The target was the small subunit of exodeoxyribonuclease 7 from Bacteroidota, possibly just one domain of it. Its site was a helical surface where isoleucine, leucine and other nonpolar side chains lay between acidic residues on one side and a lysine on the other.

Target sequence: MAKKFSYSEATQEIEQIIDQLEAGDLEIDELSTKVKRASQLIKKCKDHLKTTEDRVNEILDEDQDNG

Starting design, a 90-residue minibinder: SSERVRRNLRTLRRAVRRLLREGKLPNAAIYFLEVRLAAMFELSEEAIRDAIRALDRIARAARDDPEARRAARELREVLEEKLREKRAAQ

Modelled complex:
Amino acid sequence: MAKKFSYSEATQEIEQIIDQLEAGDLEIDELSTKVKRASQLIKKCKDHLKTTEDRVNEILDEDQDNG
Amino acid sequence: SSERVRRNLRTLRRAVRRLLREGKLPNAAIYFLEVRLAAMFELSEEAIRDAIRALDRIARAARDDPEARRAARELREVLEEKLREKRAAQ
């Protein structure tokens, strides 16, 4: 099944948002929106990592999924 | 200052790259981005606490790197001050 969330795309977007924020070209409302978006993406990335760890642990415990 | 924060973030980024190459902290990149965001901008109290935990993960993994330890200590002081300011404003 195709994956709905892309960790690599999310990390790229987070970096782009932080670069935009550091450049200082954003209006106050846009700045707030971008900070919120980056925080949400970070949380999603961390949740994705937790799910991946759970899958790896299952594979190691069962061994047949280790391929 | 903002410039000191940026300098410490650059130092921490170098340590994070090393940790990733050596496999010592596989999730170091996202932890670093979390710290970077919190150090540069105003986040919620919860987000600041999360960033401090992320920073501590990096610092533990890089404890044998004196430059990384100094940068992490200084960034932690910044994040803790932001946390105190958030709590005082409530």

Nothing was tested at the bench; all structures and effects on binding were predicted by a model. Each mutant was made from the working design, meaning the best one up to that point, and compared with it.

## Mutant 1: E34R

Against the working design, E34R likely lost on binding, and by a wide margin. E34, on the binder's second helix, had rested against target I42 and K46 and formed a salt bridge with that lysine. The mutant could not be placed reliably on the target, but replacing an attraction with neighbouring positive charges was a plausible cause.

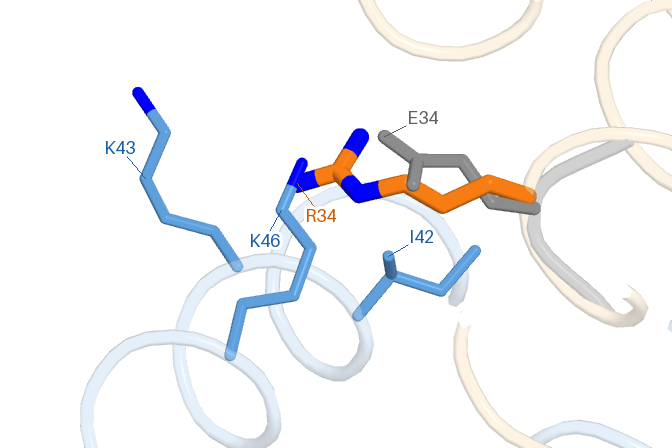
E34R laid onto the earlier design's pose, with the old side chain in gray, the new one in orange, and target I42, K43 and K46 in blue. Dashes in these pictures mark polar contacts in a single prediction; the text follows the consensus of the predictions, so the two can differ.

## Mutant 2: I30R

With I30R on the binder, predicted affinity decreased relative to the working design. I30, also on the second helix, had sat against target I42 and C45. No dependable binding arrangement emerged with arginine, whose long, charged side chain probably suited this nonpolar patch poorly.

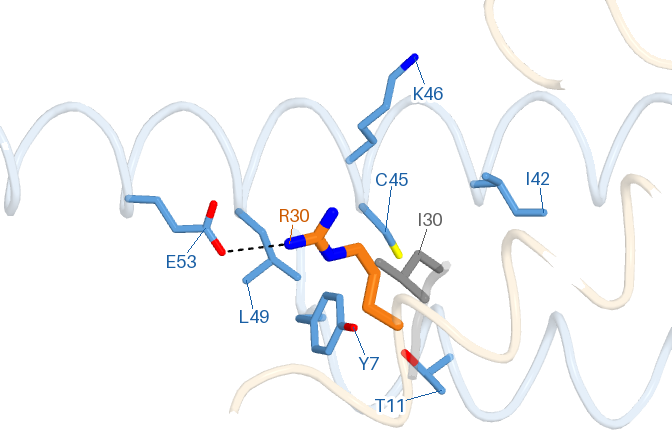
I30R with nearby target residues, including Y7, I42, C45 and K46.

## Mutant 3: L37I

For the L37I mutant, the interface was predicted to bind worse. Binder L37 had reached from the second helix to target I18, A38 and I42, and the mutant's placement was uncertain. Isoleucine matches leucine in size and greasiness but branches closer to the backbone, so shape appeared to matter here.

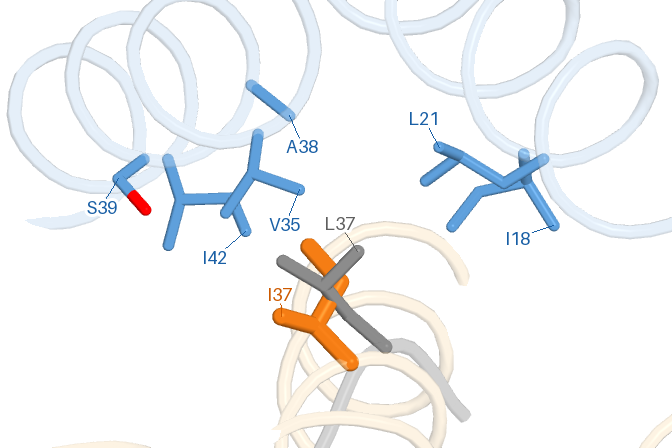
L37I among target residues including I18, A38 and I42.

## Mutant 4: L43S

Once the binder took on L43S, its engagement with the target was likely much impaired. L43, in a binder loop, had only grazed target V35 and S39, yet serine left the complex without a convincing arrangement. Such light contacts did not explain so large a loss.

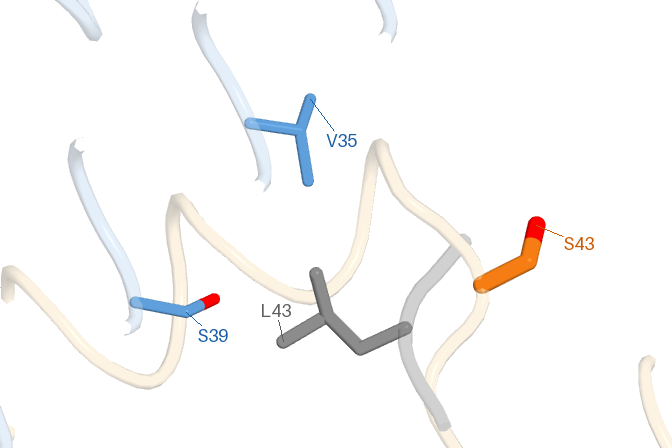
L43S laid onto the earlier design's pose, beside target V35 and S39.

## Mutant 5: E42P

Predicted binding by the E42P mutant surpassed that of the working design. This binder loop position just brushed target V35 both before and after, so the contacts offered no explanation. Proline restricts the backbone and may have steadied the loop, although removing a negative charge could also have helped. E42P was carried forward.

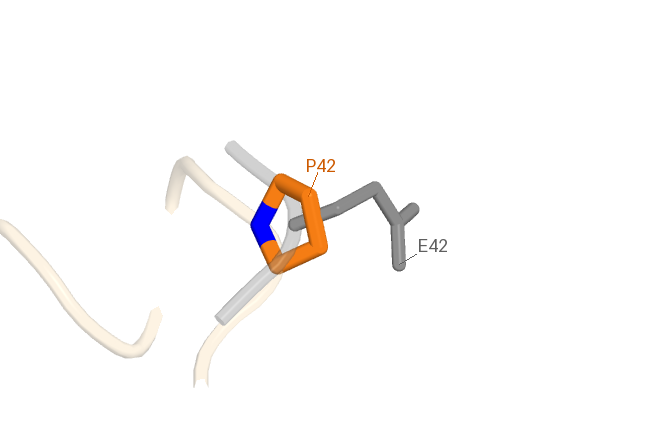
E42P on the binder, with no target residue close enough to be drawn.

## Mutant 6: L37P

Against the working design, now carrying P42, L37P likely lost heavily on binding. Binder L37 had lain against target I18 and A38, and the mutant had no well-defined position on the target. Proline lacks both leucine's reach and the backbone hydrogen that helices use for bonding, so it probably disturbed the second helix as well as the packing.

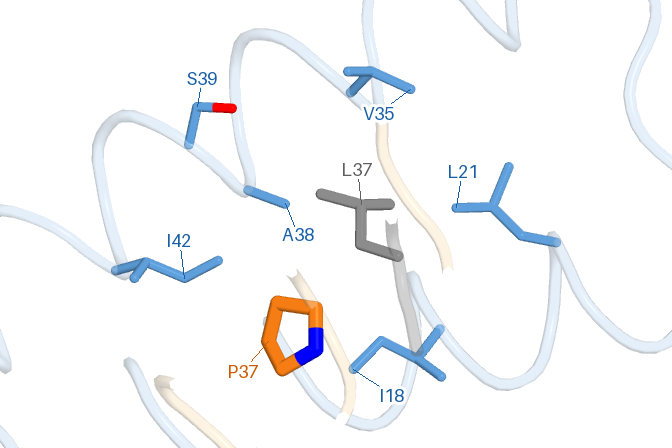
L37P with surrounding target residues, including I18, A38 and I42.

## Mutant 7: I30M

With I30M on the binder, computed affinity fell far below that of the working design. There, I30 had contacted target Y7, I42, C45 and K46, whereas methionine gave no trustworthy picture of the complex. Being nonpolar was apparently not enough, and the longer, more flexible, unbranched chain may have fitted this patch badly.

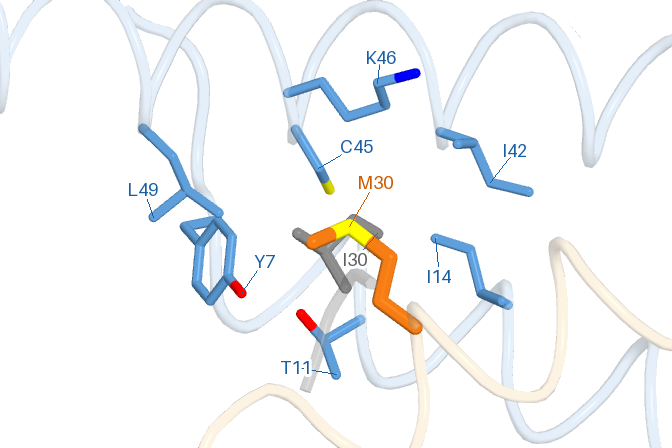
I30M near target residues including Y7, I42, C45 and K46.

## Mutant 8: R36E

For the R36E mutant, the modelled interface bound far worse. R36, on the binder's second helix, had leaned on target I18 and formed salt bridges with D19 and E22. Glutamate still reached I18, but the bridges were gone and its negative charge sat close to target E22. Binder L37 also lost its contact with I18. Charge repulsion and looser packing may both have contributed.

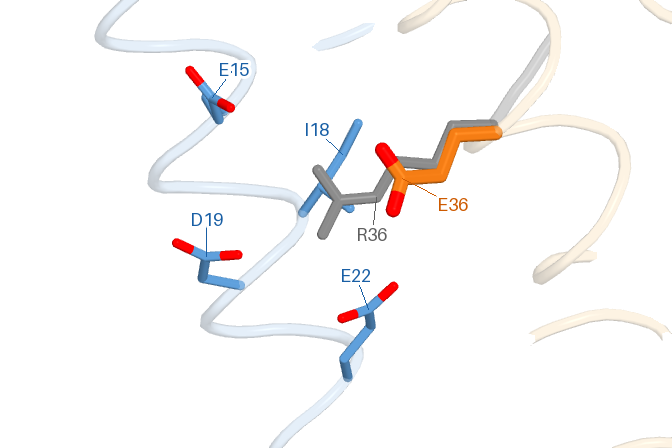
R36E alongside target E15, I18, D19 and E22.

## Mutant 9: R60Y

When the binder took on R60Y, its engagement with the target was likely preserved. Neither arginine nor tyrosine made a consistent target contact from this spot on the third helix, which probably explained why such a big change in chemistry mattered so little. The working design kept R60.

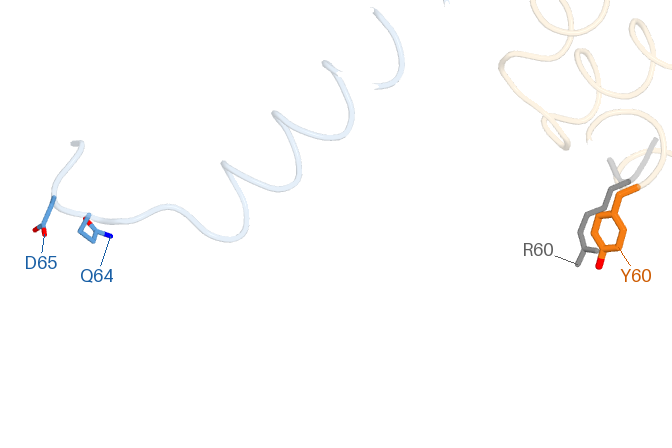
R60Y shown with target Q64 and D65.

## Mutant 10: I30L

Computed binding by the I30L mutant exceeded that of the working design. Leucine kept the contacts with target Y7 and C45 and gave up those with I42 and K46. Elsewhere, binder F41 came to rest on target V35, and binder D50, on the third helix, gained a salt bridge with target K46. Leucine retains the size and branched, nonpolar character of isoleucine, unlike arginine or methionine, and moving the branch may have let the binder settle differently. I30L joined E42P in the working design.

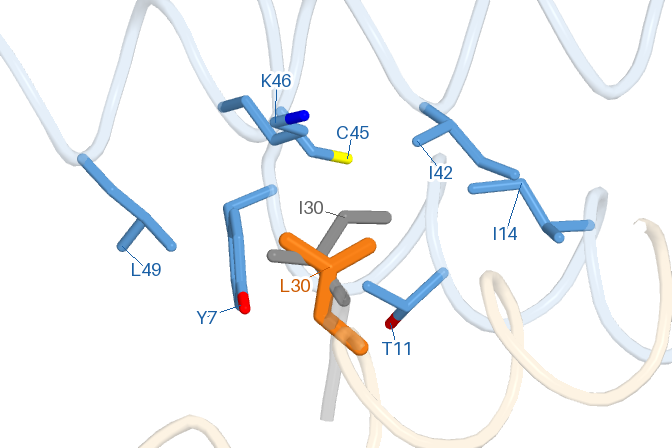
I30L with neighbouring target residues, including Y7, I42, C45 and K46.

## Mutant 11: L33V

Against the working design, L33V likely suffered a large loss in binding. L33, on the binder's second helix, had spread across target T11, I14, E15 and I18. The valine mutant could not be positioned with confidence. Its shorter side chain probably failed to span that surface, and valine is also less comfortable in a helix.

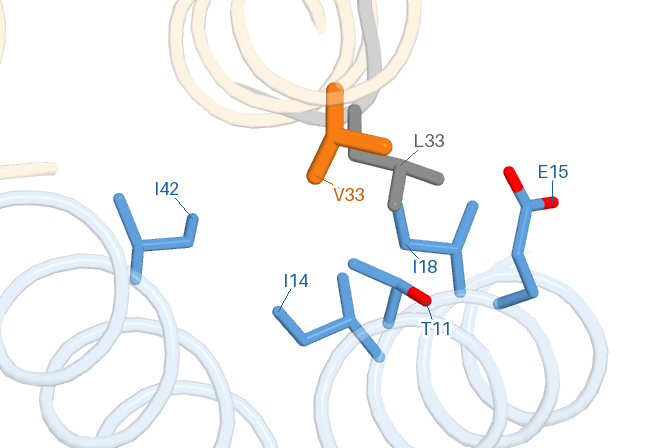
L33V with target T11, I14, E15, I18 and I42.

## Mutant 12: L43V

With L43V on the binder, predicted affinity increased relative to the working design. Valine skimmed target V35 and S39 much as leucine had, and binder F41 actually lost its contact with V35, so the contacts did not account for the gain. One possibility was that a side chain branched next to the backbone favored a useful loop shape, something serine could not offer. L43V was carried forward with E42P and I30L.

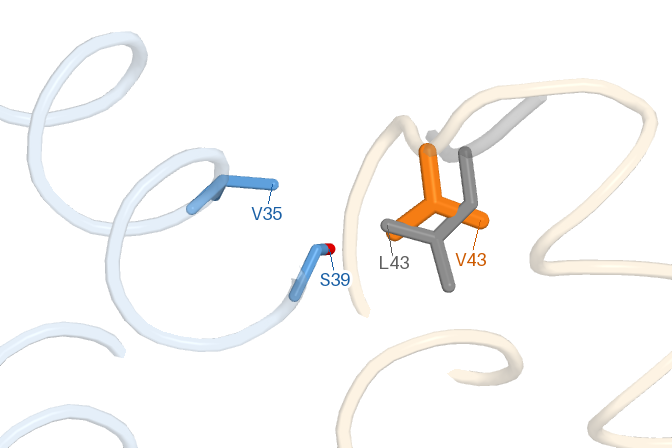
L43V beside target V35 and S39.

## Mutant 13: V43T

For the V43T mutant, the interface was expected to bind about the same. Threonine kept a faint contact with target V35 but not with S39. It has nearly the shape of valine while carrying a hydroxyl, which suggested that shape counted for more than strict hydrophobicity at this loop position. The working design kept V43.

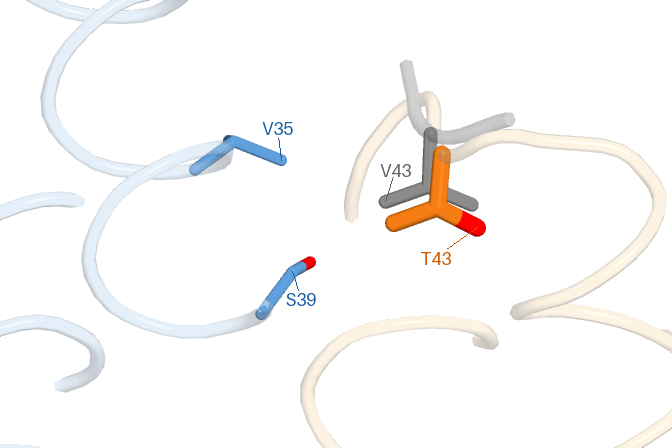
V43T next to target V35 and S39.

## Mutant 14: R36E

When the binder took on R36E, this time with L30 and V43 present, its engagement was likely impaired. Again the salt bridges with target D19 and E22 disappeared, and glutamate lay against I18 with its charge near E22. The penalty was plain, though smaller than before. Binder L37 lost no contact this time, which may have softened it.

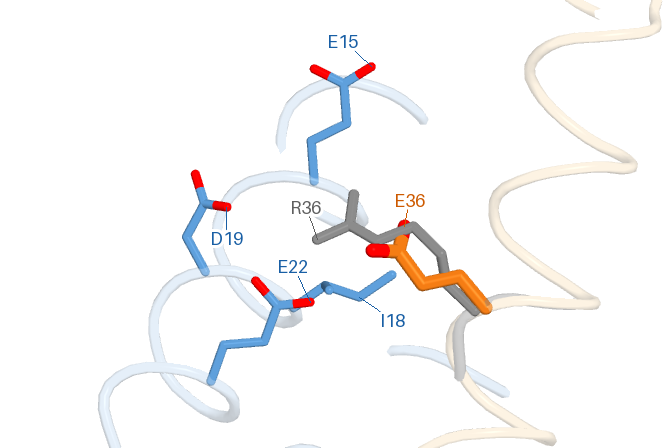
R36E with target E15, I18, D19 and E22.

## Mutant 15: A89E

Modelled binding by the A89E mutant resembled that of the working design. The position lay on the binder's fourth helix, almost at the end of the chain, and neither residue held a lasting contact with the target. The added charge presumably had nothing there to act on, and the edit was not kept.

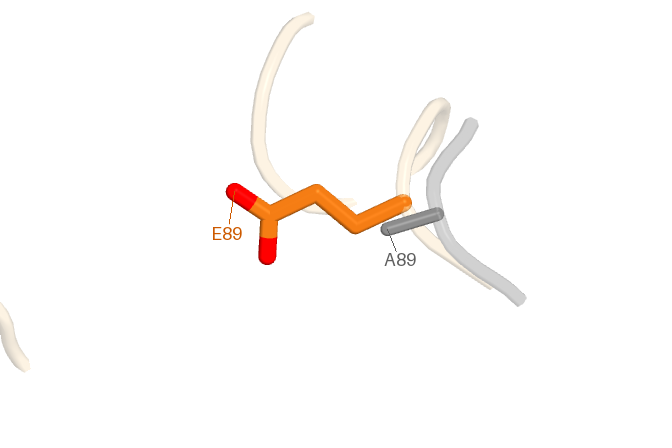
A89E on the binder, with no target residue near enough to appear.

## Mutant 16: N27I

Against the working design, N27I likely tied on binding. From this binder loop, both asparagine and isoleucine rested on target L49. Binder E34 also stopped packing against target K46, although their salt bridge was not lost. A greasier partner for L49 brought no apparent net benefit, and N27 stayed.

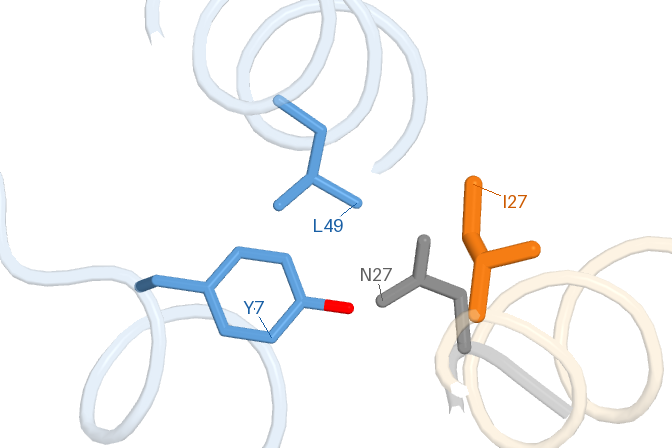
N27I with target Y7 and L49.

## The resulting design and what the target wants

The best design in the series carried I30L+E42P+L43V. It was predicted to bind far better than the start, and its interface was modelled with confidence.

Final sequence: SSERVRRNLRTLRRAVRRLLREGKLPNAALYFLEVRLAAMFPVSEEAIRDAIRALDRIARAARDDPEARRAARELREVLEEKLREKRAAQ

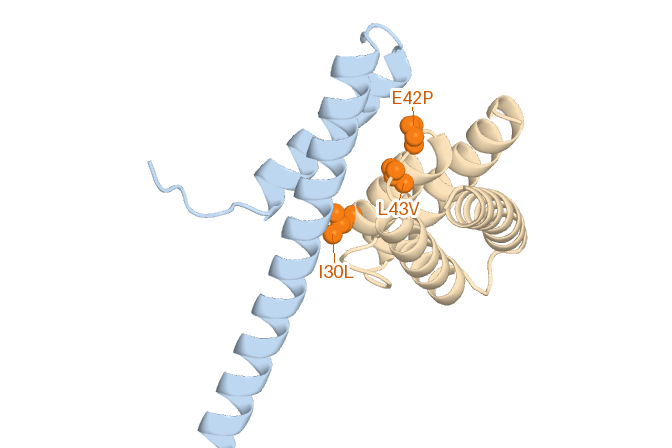
The whole final complex, with the target in pale blue, the binder in pale orange, and the side chains that differ from the start as orange spheres.

The predictions favored a row of leucines along the binder's second helix: L30 against target Y7 and C45, L33 against target I14, E15 and I18, and L37 against target I18 and A38. Exact shape seemed to count, since even conservative replacements (methionine at 30, valine at 33, isoleucine at 37) lowered predicted binding. Arginine at 30 and proline at 37 were also choices to avoid.

Around that row, the predictions favored complementary charges. Binder R36 paired with target D19 and E22, while binder E34 and D50 paired with target K46. Reversing the charge at 34 or 36 was disfavored. D50 was never varied, nor was binder F41, which lay on target L21 and E22, so their importance rested on contacts alone.

In the loop after the second helix, the predictions favored proline at binder position 42 and valine or threonine at 43, and disfavored serine at 43, even though these positions hardly met the target. The edits tried at binder positions 27, 60 and 89 made little predicted difference.